The target is an adenylate cyclase from Streptomycetaceae: MSNEIERKFLAPVTGPFSEIPATPVQQGYLARGENEEARVRRQGDEYTLAVKKGRGIKRQEFEIAIGAQEFAVLWPATEGARVSKSRRALPLHDGAIAYVDVFEGHLAPLATVEVEFGSEEEAWAFEPPEWFGPEVTGDDRYANANLSSSGAPPAPSPTGQR

The starting binder is a nanobody: QVQLQESGGGLVQAGGSLRLSCAASGNTSSINKMGWYRQAPGKEREFVAGIIRVATAYADSVKGRFTISRDNAKNTVYLQMNSLKPEDTAVYYCAARLIGERGNYWGQGTQVTVSS

Computed backbone of the complex, before any changes:
């Protein structure tokens, strides 16, 4: 078990990350509640089963490696709750890694960028580069579990509205 | 170009509570994040709690005892401090970061003293 501490932003579909080779990601949800989810994921040649608990900037994550055979057995159970995307890992100036996802299929042209942190203080201190779009951390509409069964949500409202 | 005004500090017995407020004025529409730091005598300023959009973050030493909140209509951030300990004694500073700027804007600080 580990804690996942991350911040999430909208991203352009092209940017400083575009020349980095993408890894295909297929992700499907076996179960989803308000404060928990279970999913299987193929990322390149890696397959995982994960349970996540919690909401917001910090969540508990229970993840195990599985084989291609286990993935193939579970995958049909995810029908109707799937996400397909290309992931690129861009090292940032401060040593953090930006995981840029460009979504495919019904979610295109949605793109997001996620950054993971070792502590809430590190997440707080992080200054996103200018090319990051609006922050959507904690916005359930942009959670992969919700995206897997819904279309892309509208852009977040600008701050400072009347 | 943001001014921060803190209030709510004071003297309190261990186990007690205080609520700090920080009102922001000026170019408040560009504020990216707001939060609290503290500095005890002879120590470096340390992070306490912060709000970025809808997400909150806490230092491990205050988690579960302190709660940060924001009233966006008033551009005011609150720090509810419960179960106070003598170790919480410090000057508490409000901080704000504007979009695109590298430095924080700081309030004047408010003293919190927790007696045993």
């Amino acid at each position: 078990m580990s804690n996942e501490i991350e911040r999430k932003f909208l991203a352009p579909v092209t940017g400083p990350f575009s020349e980095i080779p993408a890894t295909p990601v297929q992700q499907g949800y076996l179960a989803r509640g308000e404060n928990e989810e279970a999913r299987v994921r193929r990322q390149g040649d890696e397959y995982t089963l994960a349970v996540k608990k919690g909401r917001g900037i910090k969540r508990q994550e229970f993840e195990i490696a599985i084989g291609a055979q286990e993935f193939a057995v579970l995958w049909p159970a995810t029908e109707g709750a799937r996400v397909s995307k290309s992931r690129r890992a861009l090292p940032l100036h401060d040593g953090a890694i930006a995981y840029v996802d460009v979504f495919e299929g019904h979610l295109a042209p949605l793109a997001t960028v996620e950054v993971e942190f070792g502590s809430e203080e590190e997440a707080w201190a992080f200054e996103p580069p200018e090319w990051f779009g609006p922050e959507v951390t904690g916005d359930d509409r942009y959670a992969n579990a919700n995206l897997s069964s819904s279309g892309a949500p509208p852009a977040p409202s600008p701050t400072g509205q009347r | 170009q943001v001014q921060l005004q803190e209030s709510g500090g004071g003297l309190v017995q261990a186990g007690g509570s205080l609520r700090l407020s920080c009102a922001a004025s000026g170019n408040t529409s560009s504020i990216n994040k707001m939060g609290w730091y503290r500095q005890a005598p002879g120590k470096e300023r340390e992070f306490v709690a912060g709000i970025i959009r809808v997400a909150t973050a806490y230092a491990d030493s205050v988690k579960g005892r302190f709660t940060i909140s924001r009233d966006n209509a008033k551009n005011t951030v609150y720090l509810q401090m419960n179960s106070l300990k003598p170790e919480d004694t410090a000057v508490y500073y409000c901080a704000a970061r504007l979009i695109g700027e590298r430095g924080n804007y700081w309030g004047q600080g408010t003293q919190v003293t927790v007696s045993s």

The site spans the target's helical residues E120 to A125, the loop after them, R7 on a strand, and loops around T137 and P158. Numbering is sequential along each chain, not an antibody scheme. Nothing here is measured: structures and outcomes alike are computational predictions. Each design mutates the template, the best binder so far.

## Design 1: I52V, R102S

Binder I52, in CDR2, packs against target R7 and W124; R102, in CDR3, has no lasting contact. Is I52V with R102S an improvement over the template?

No, it is a large predicted step backward, with no reliable pose. Shortening I52 may loosen the packing, but either mutation could be responsible.

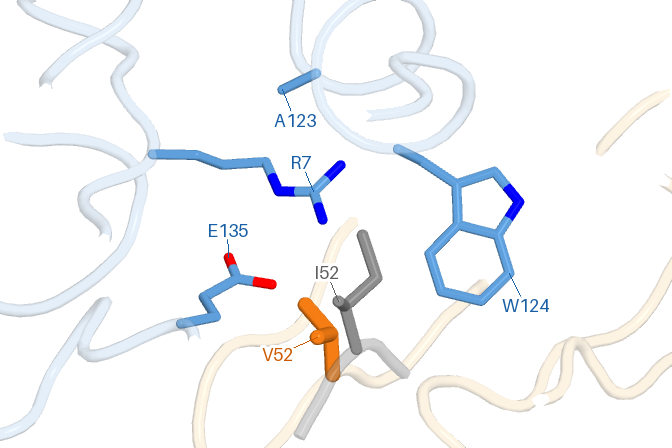
I52V near target R7, W124 and E135, with the old side chain gray, the new one orange and target residues blue. Here and below, any dashes link polar atoms that lie close in one sampled model; a bond that most other predictions lack is treated as absent in the text.

## Design 2: G50R, Y58R

In CDR2, G50 grazes target W124, and the backbone of Y58 hydrogen-bonds to target E120. Would you expect G50R and Y58R to help engagement?

No, they should hinder it greatly. No dependable pose emerges; perhaps arginine cannot fit where glycine lies beside the tryptophan.

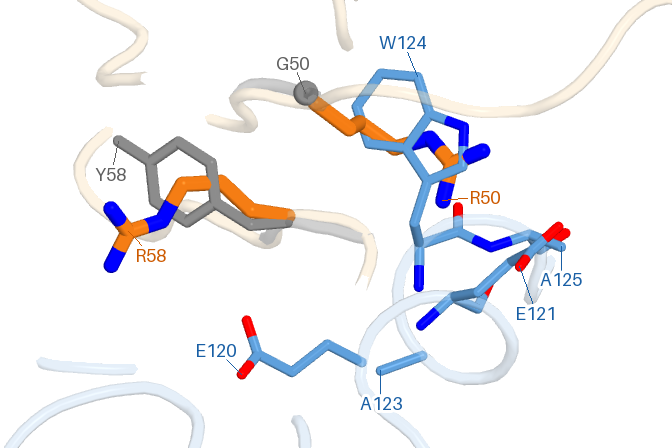
G50R and Y58R laid onto the earlier pose, near target E120, E121 and W124.

## Design 3: V54F, Y58V

CDR2's V54 rests on target G138, while Y58 bonds to target E120. Are V54F and Y58V harmful or helpful to the complex?

Helpful, by prediction, and this becomes the template. F54 covers target G138, D139 and R162 and forms a backbone hydrogen bond with T137. V58 keeps the E120 bond, which needs no particular side chain. Broader packing may outweigh the loss of binder K33's salt bridge to target E127.

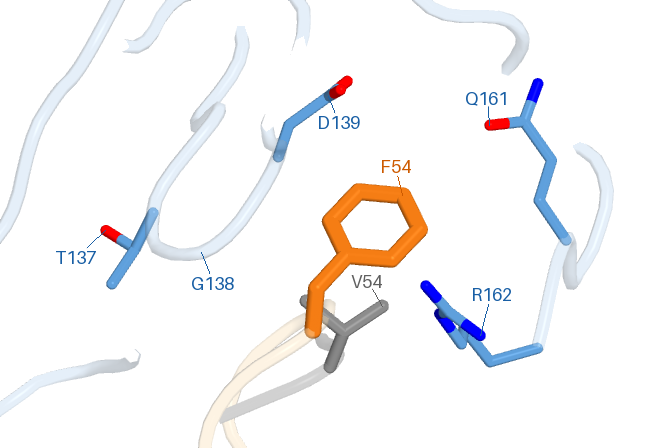
V54F beside target T137, G138, D139 and R162.

## Design 4: K33Q, I51A, I99R

K33, in CDR1, packs on target W124 and bonds to its backbone, but lies near the positive target R7. Binder I51 and I99 only brush target W124 and P158, respectively. How would K33Q, I51A and I99R change engagement?

They strengthen predicted engagement, and all carry forward. Q33 keeps the W124 contacts and hydrogen-bonds to R7, plausibly replacing repulsion with attraction. A51 and R99 touch little, while binder R97 and R102 gain packing on target E127.

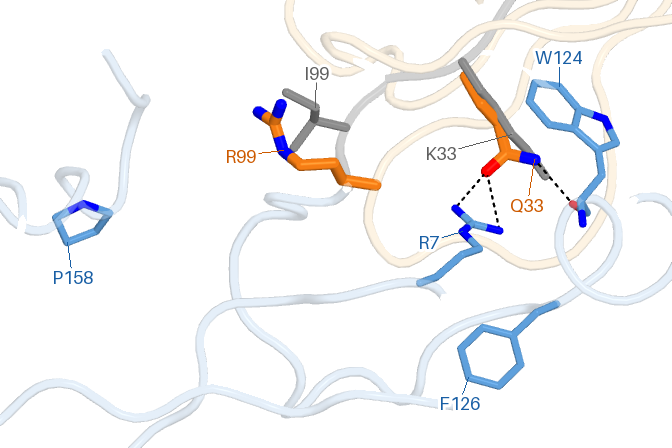
K33Q and I99R with target R7, W124, F126 and P158.

## Design 5: R97Q, R102S

Both CDR3 arginines form salt bridges with target E127, and R97 also bonds to the target backbone at A125 and F126. Do R97Q and R102S hurt binding?

Yes, they hurt predicted binding. Q97 hardly reaches the target, and S102 offers only a hydrogen bond to E127. That glutamate probably favors positive partners.

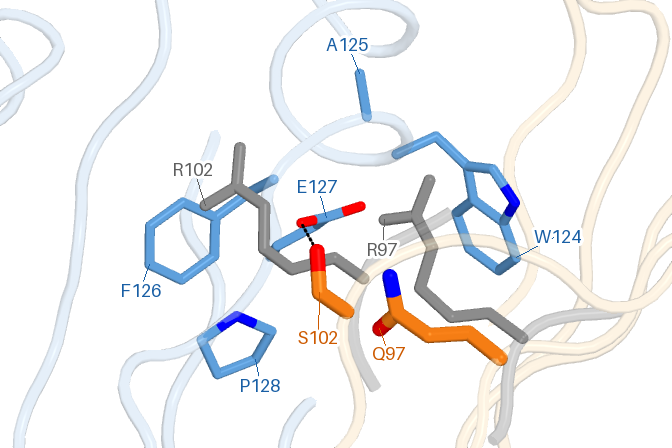
R97Q and R102S near target A125, F126 and E127.

## Design 6: Q33K, F54T

Binder Q33 bonds to target R7 and W124; F54 packs on target G138 and D139. Is Q33K with F54T an improvement?

No, it is computed to be far worse. K33 gains a salt bridge to target E127 but again faces R7, T54 makes only glancing contact, and CDR3 loses some of its hold. Returning repulsion is a likely contributor.

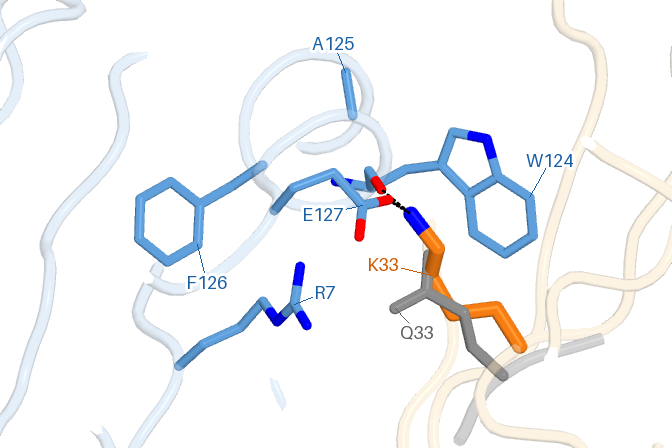
Q33K with target R7, W124 and E127.

## Design 7: A57Q, G103Y

CDR2's A57 lightly touches target I57, E120 and W124; the backbone of CDR3's G103 bonds to target E127. Would you expect A57Q and G103Y to help?

No, they should hinder engagement severely, and the pose becomes uncertain. Tyrosine may disturb a backbone shape that glycine allows, or glutamine may suit its neighbors poorly.

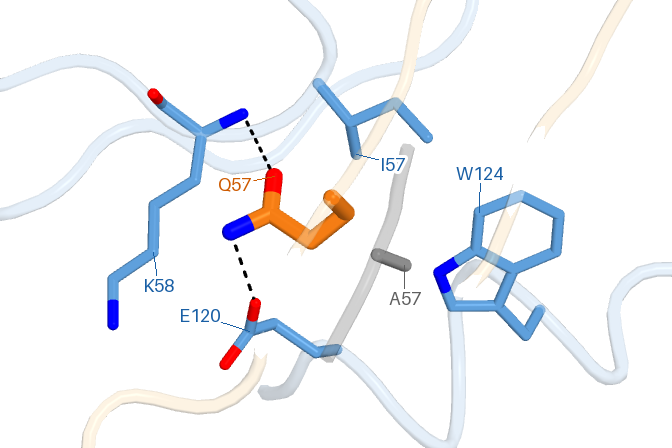
A57Q near target I57, E120 and W124.

## Design 8: N32H, G103R

N32, in CDR1, hydrogen-bonds to target E135, and G103 to target E127. Are N32H and G103R harmful or helpful?

Very harmful, the prediction says. H32 bonds to both target R7 and E135, but R103 finds no stable partner, and binder R97 loses its E127 salt bridge. A side chain at 103 may disrupt CDR3's fit, which would also explain design 7.

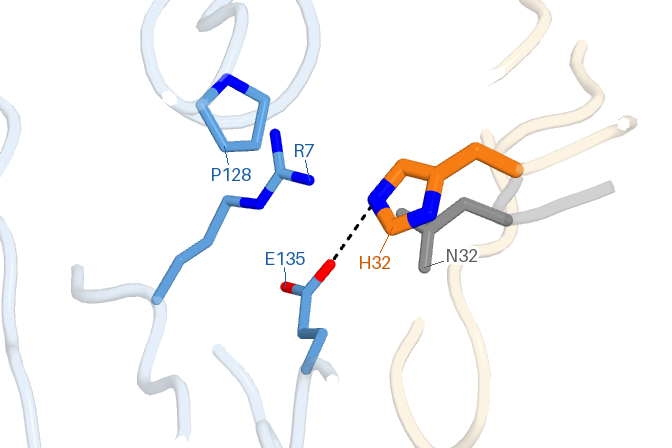
N32H with target R7, P128 and E135.

## Design 9: F54Y, R97Y, R102K

Binder F54 lies against target G138 and D139, while R97 and R102 pair with target E127. How would F54Y, R97Y and R102K change engagement?

They weaken modelled engagement sharply. Y54 packs as before, but Y97 offers packing without charge, K102 scarcely meets E127, and binder G103 loses its bond. The damage probably lies in CDR3, where lysine does not reproduce arginine's contacts in this combination.

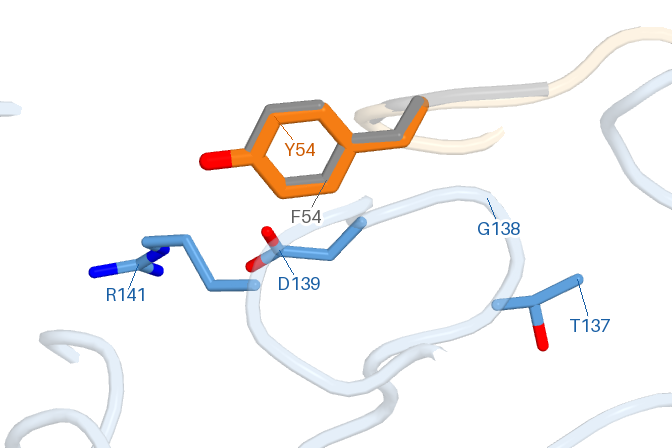
F54Y beside target T137, G138 and D139.

## Design 10: G35D, A51G, A55E

Binder G35, in CDR1, and A51, in CDR2, skim target W124; A55 packs on target G56 and I57. Do G35D, A51G and A55E hurt binding?

Yes, predicted binding suffers badly, leaving no trustworthy pose. Added acids may suit this largely acidic site poorly, and glycine may loosen CDR2, but these effects cannot be separated.

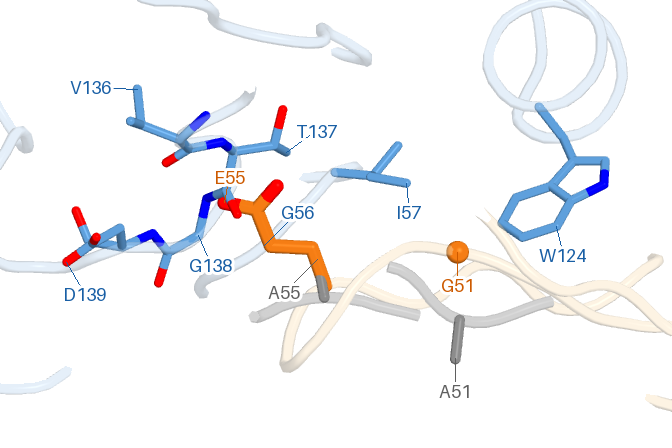
A55E and A51G laid onto the earlier pose, near target G56, I57, W124 and T137.

## Design 11: I52T, V58K

Binder I52 packs against target W124, E135 and T137; V58 makes the backbone bond to target E120. Is I52T with V58K an improvement?

No, it is a predicted step backward. K58 preserves its bond, but T52 packs only on E135. Although binder A55 picks up T137, the smaller, polar threonine probably costs useful contact with the tryptophan.

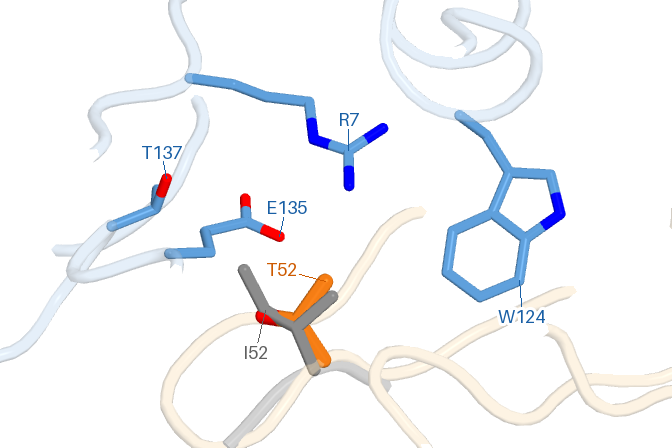
I52T with target R7, W124, E135 and T137.

## Design 12: F54K, A57F

Binder F54 covers target G138 and D139, while A57 sits at the edge of target I57, E120 and W124. Would you expect F54K and A57F to help?

Yes, they should help, and this is the new template. K54 merely grazes target R162, but F57 packs on target E120, A123 and W124, apparently filling room that alanine leaves empty. Binder R53 gains packing on target V136 and a salt bridge to D139, though it also nears the positive R141.

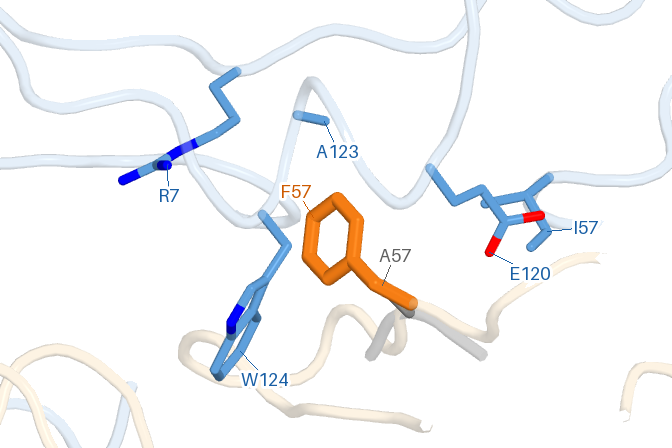
A57F with target E120, A123 and W124.

## Design 13: K54F, V58Y

Binder K54 has only slight contact with target R162, and V58 bonds to target E120. Are K54F and V58Y harmful or helpful?

Neither; they are predicted to be roughly neutral, so the template stays. F54 packs on target G138, D139 and R162, and Y58 keeps the backbone bond. Binder R53 and R99 lose packing, perhaps offsetting the gain. Since restoring F54 costs little here, F57 looks the likelier source of design 12's advance.

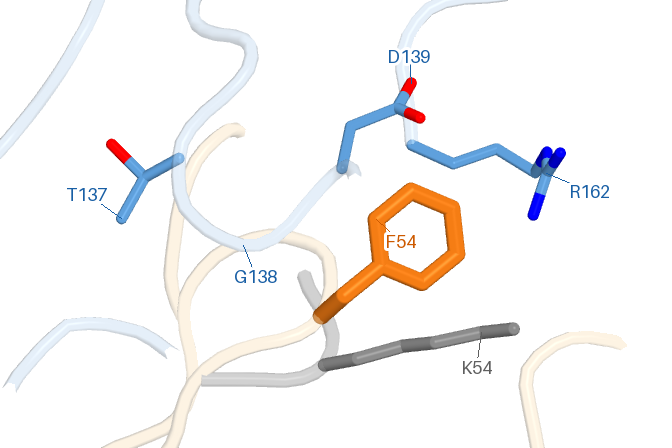
K54F beside target G138, D139 and R162.

## Design 14: A55G, F57L

Binder A55 brushes target T137, and F57 lies against target E120, A123 and W124. How would A55G and F57L change engagement?

They greatly weaken predicted engagement, and no convincing pose remains. Leucine may not replace the ring's broad surface, though glycine could also make CDR2 too flexible.

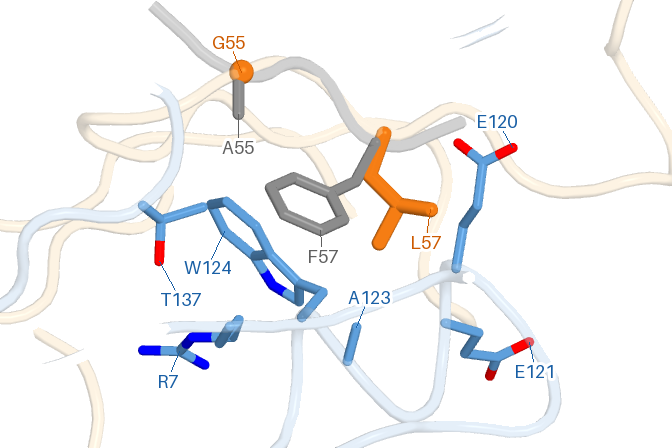
F57L and A55G laid onto the earlier pose, near target E120, A123, W124 and T137.

## Design 15: K54F, N104R

Binder K54 just reaches target R162; N104, in CDR3, has no regular partner. Do K54F and N104R hurt binding?

No, predicted binding is essentially unchanged, and the template stays. F54 packs on target G138 and D139, and R104 bonds to the target W124 backbone. However, binder Q33 loses target R7, and I52 trades R7 and W124 for T137, so gains and losses may cancel.

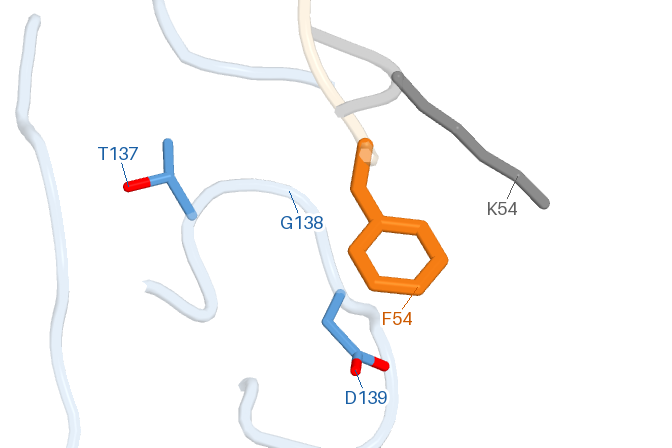
K54F beside target T137, G138 and D139.

## What the predictions favor

The best binder is design 12, carrying K33Q, I51A, V54K, A57F, Y58V and I99R. It is predicted to bind far better than the start, with a confidently modelled interface.

Its sequence is: QVQLQESGGGLVQAGGSLRLSCAASGNTSSINQMGWYRQAPGKEREFVAGAIRKATFVADSVKGRFTISRDNAKNTVYLQMNSLKPEDTAVYYCAARLRGERGNYWGQGTQVTVSS

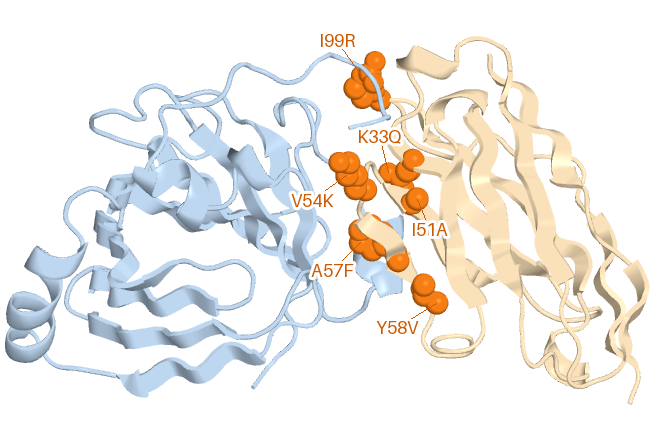
The final complex, with the target pale blue, the binder pale orange and side chains that differ from the start as orange spheres.

The predictions favor surrounding target W124 with hydrophobic side chains: isoleucine at binder 52 and phenylalanine at 57, supported by framework F47 and a hydrogen bond from Y37. Beside target R7, they favor neutral, hydrogen-bonding glutamine at binder 33 over lysine.

Target E127 is best served by arginines at binder 97 and 102, with glycine at 103. Binder R53 and K63 supply further positive partners for target D139 and E120, and N32 bonds to target E135. Binder 58 works through its backbone, and 54 accepts lysine or phenylalanine once F57 is present.

The changes to avoid, inferred from combined mutations, are shrinking binder 52 or 57, replacing the arginines at 97 and 102, and putting bulky or charged side chains in place of glycines 35, 50 and 103.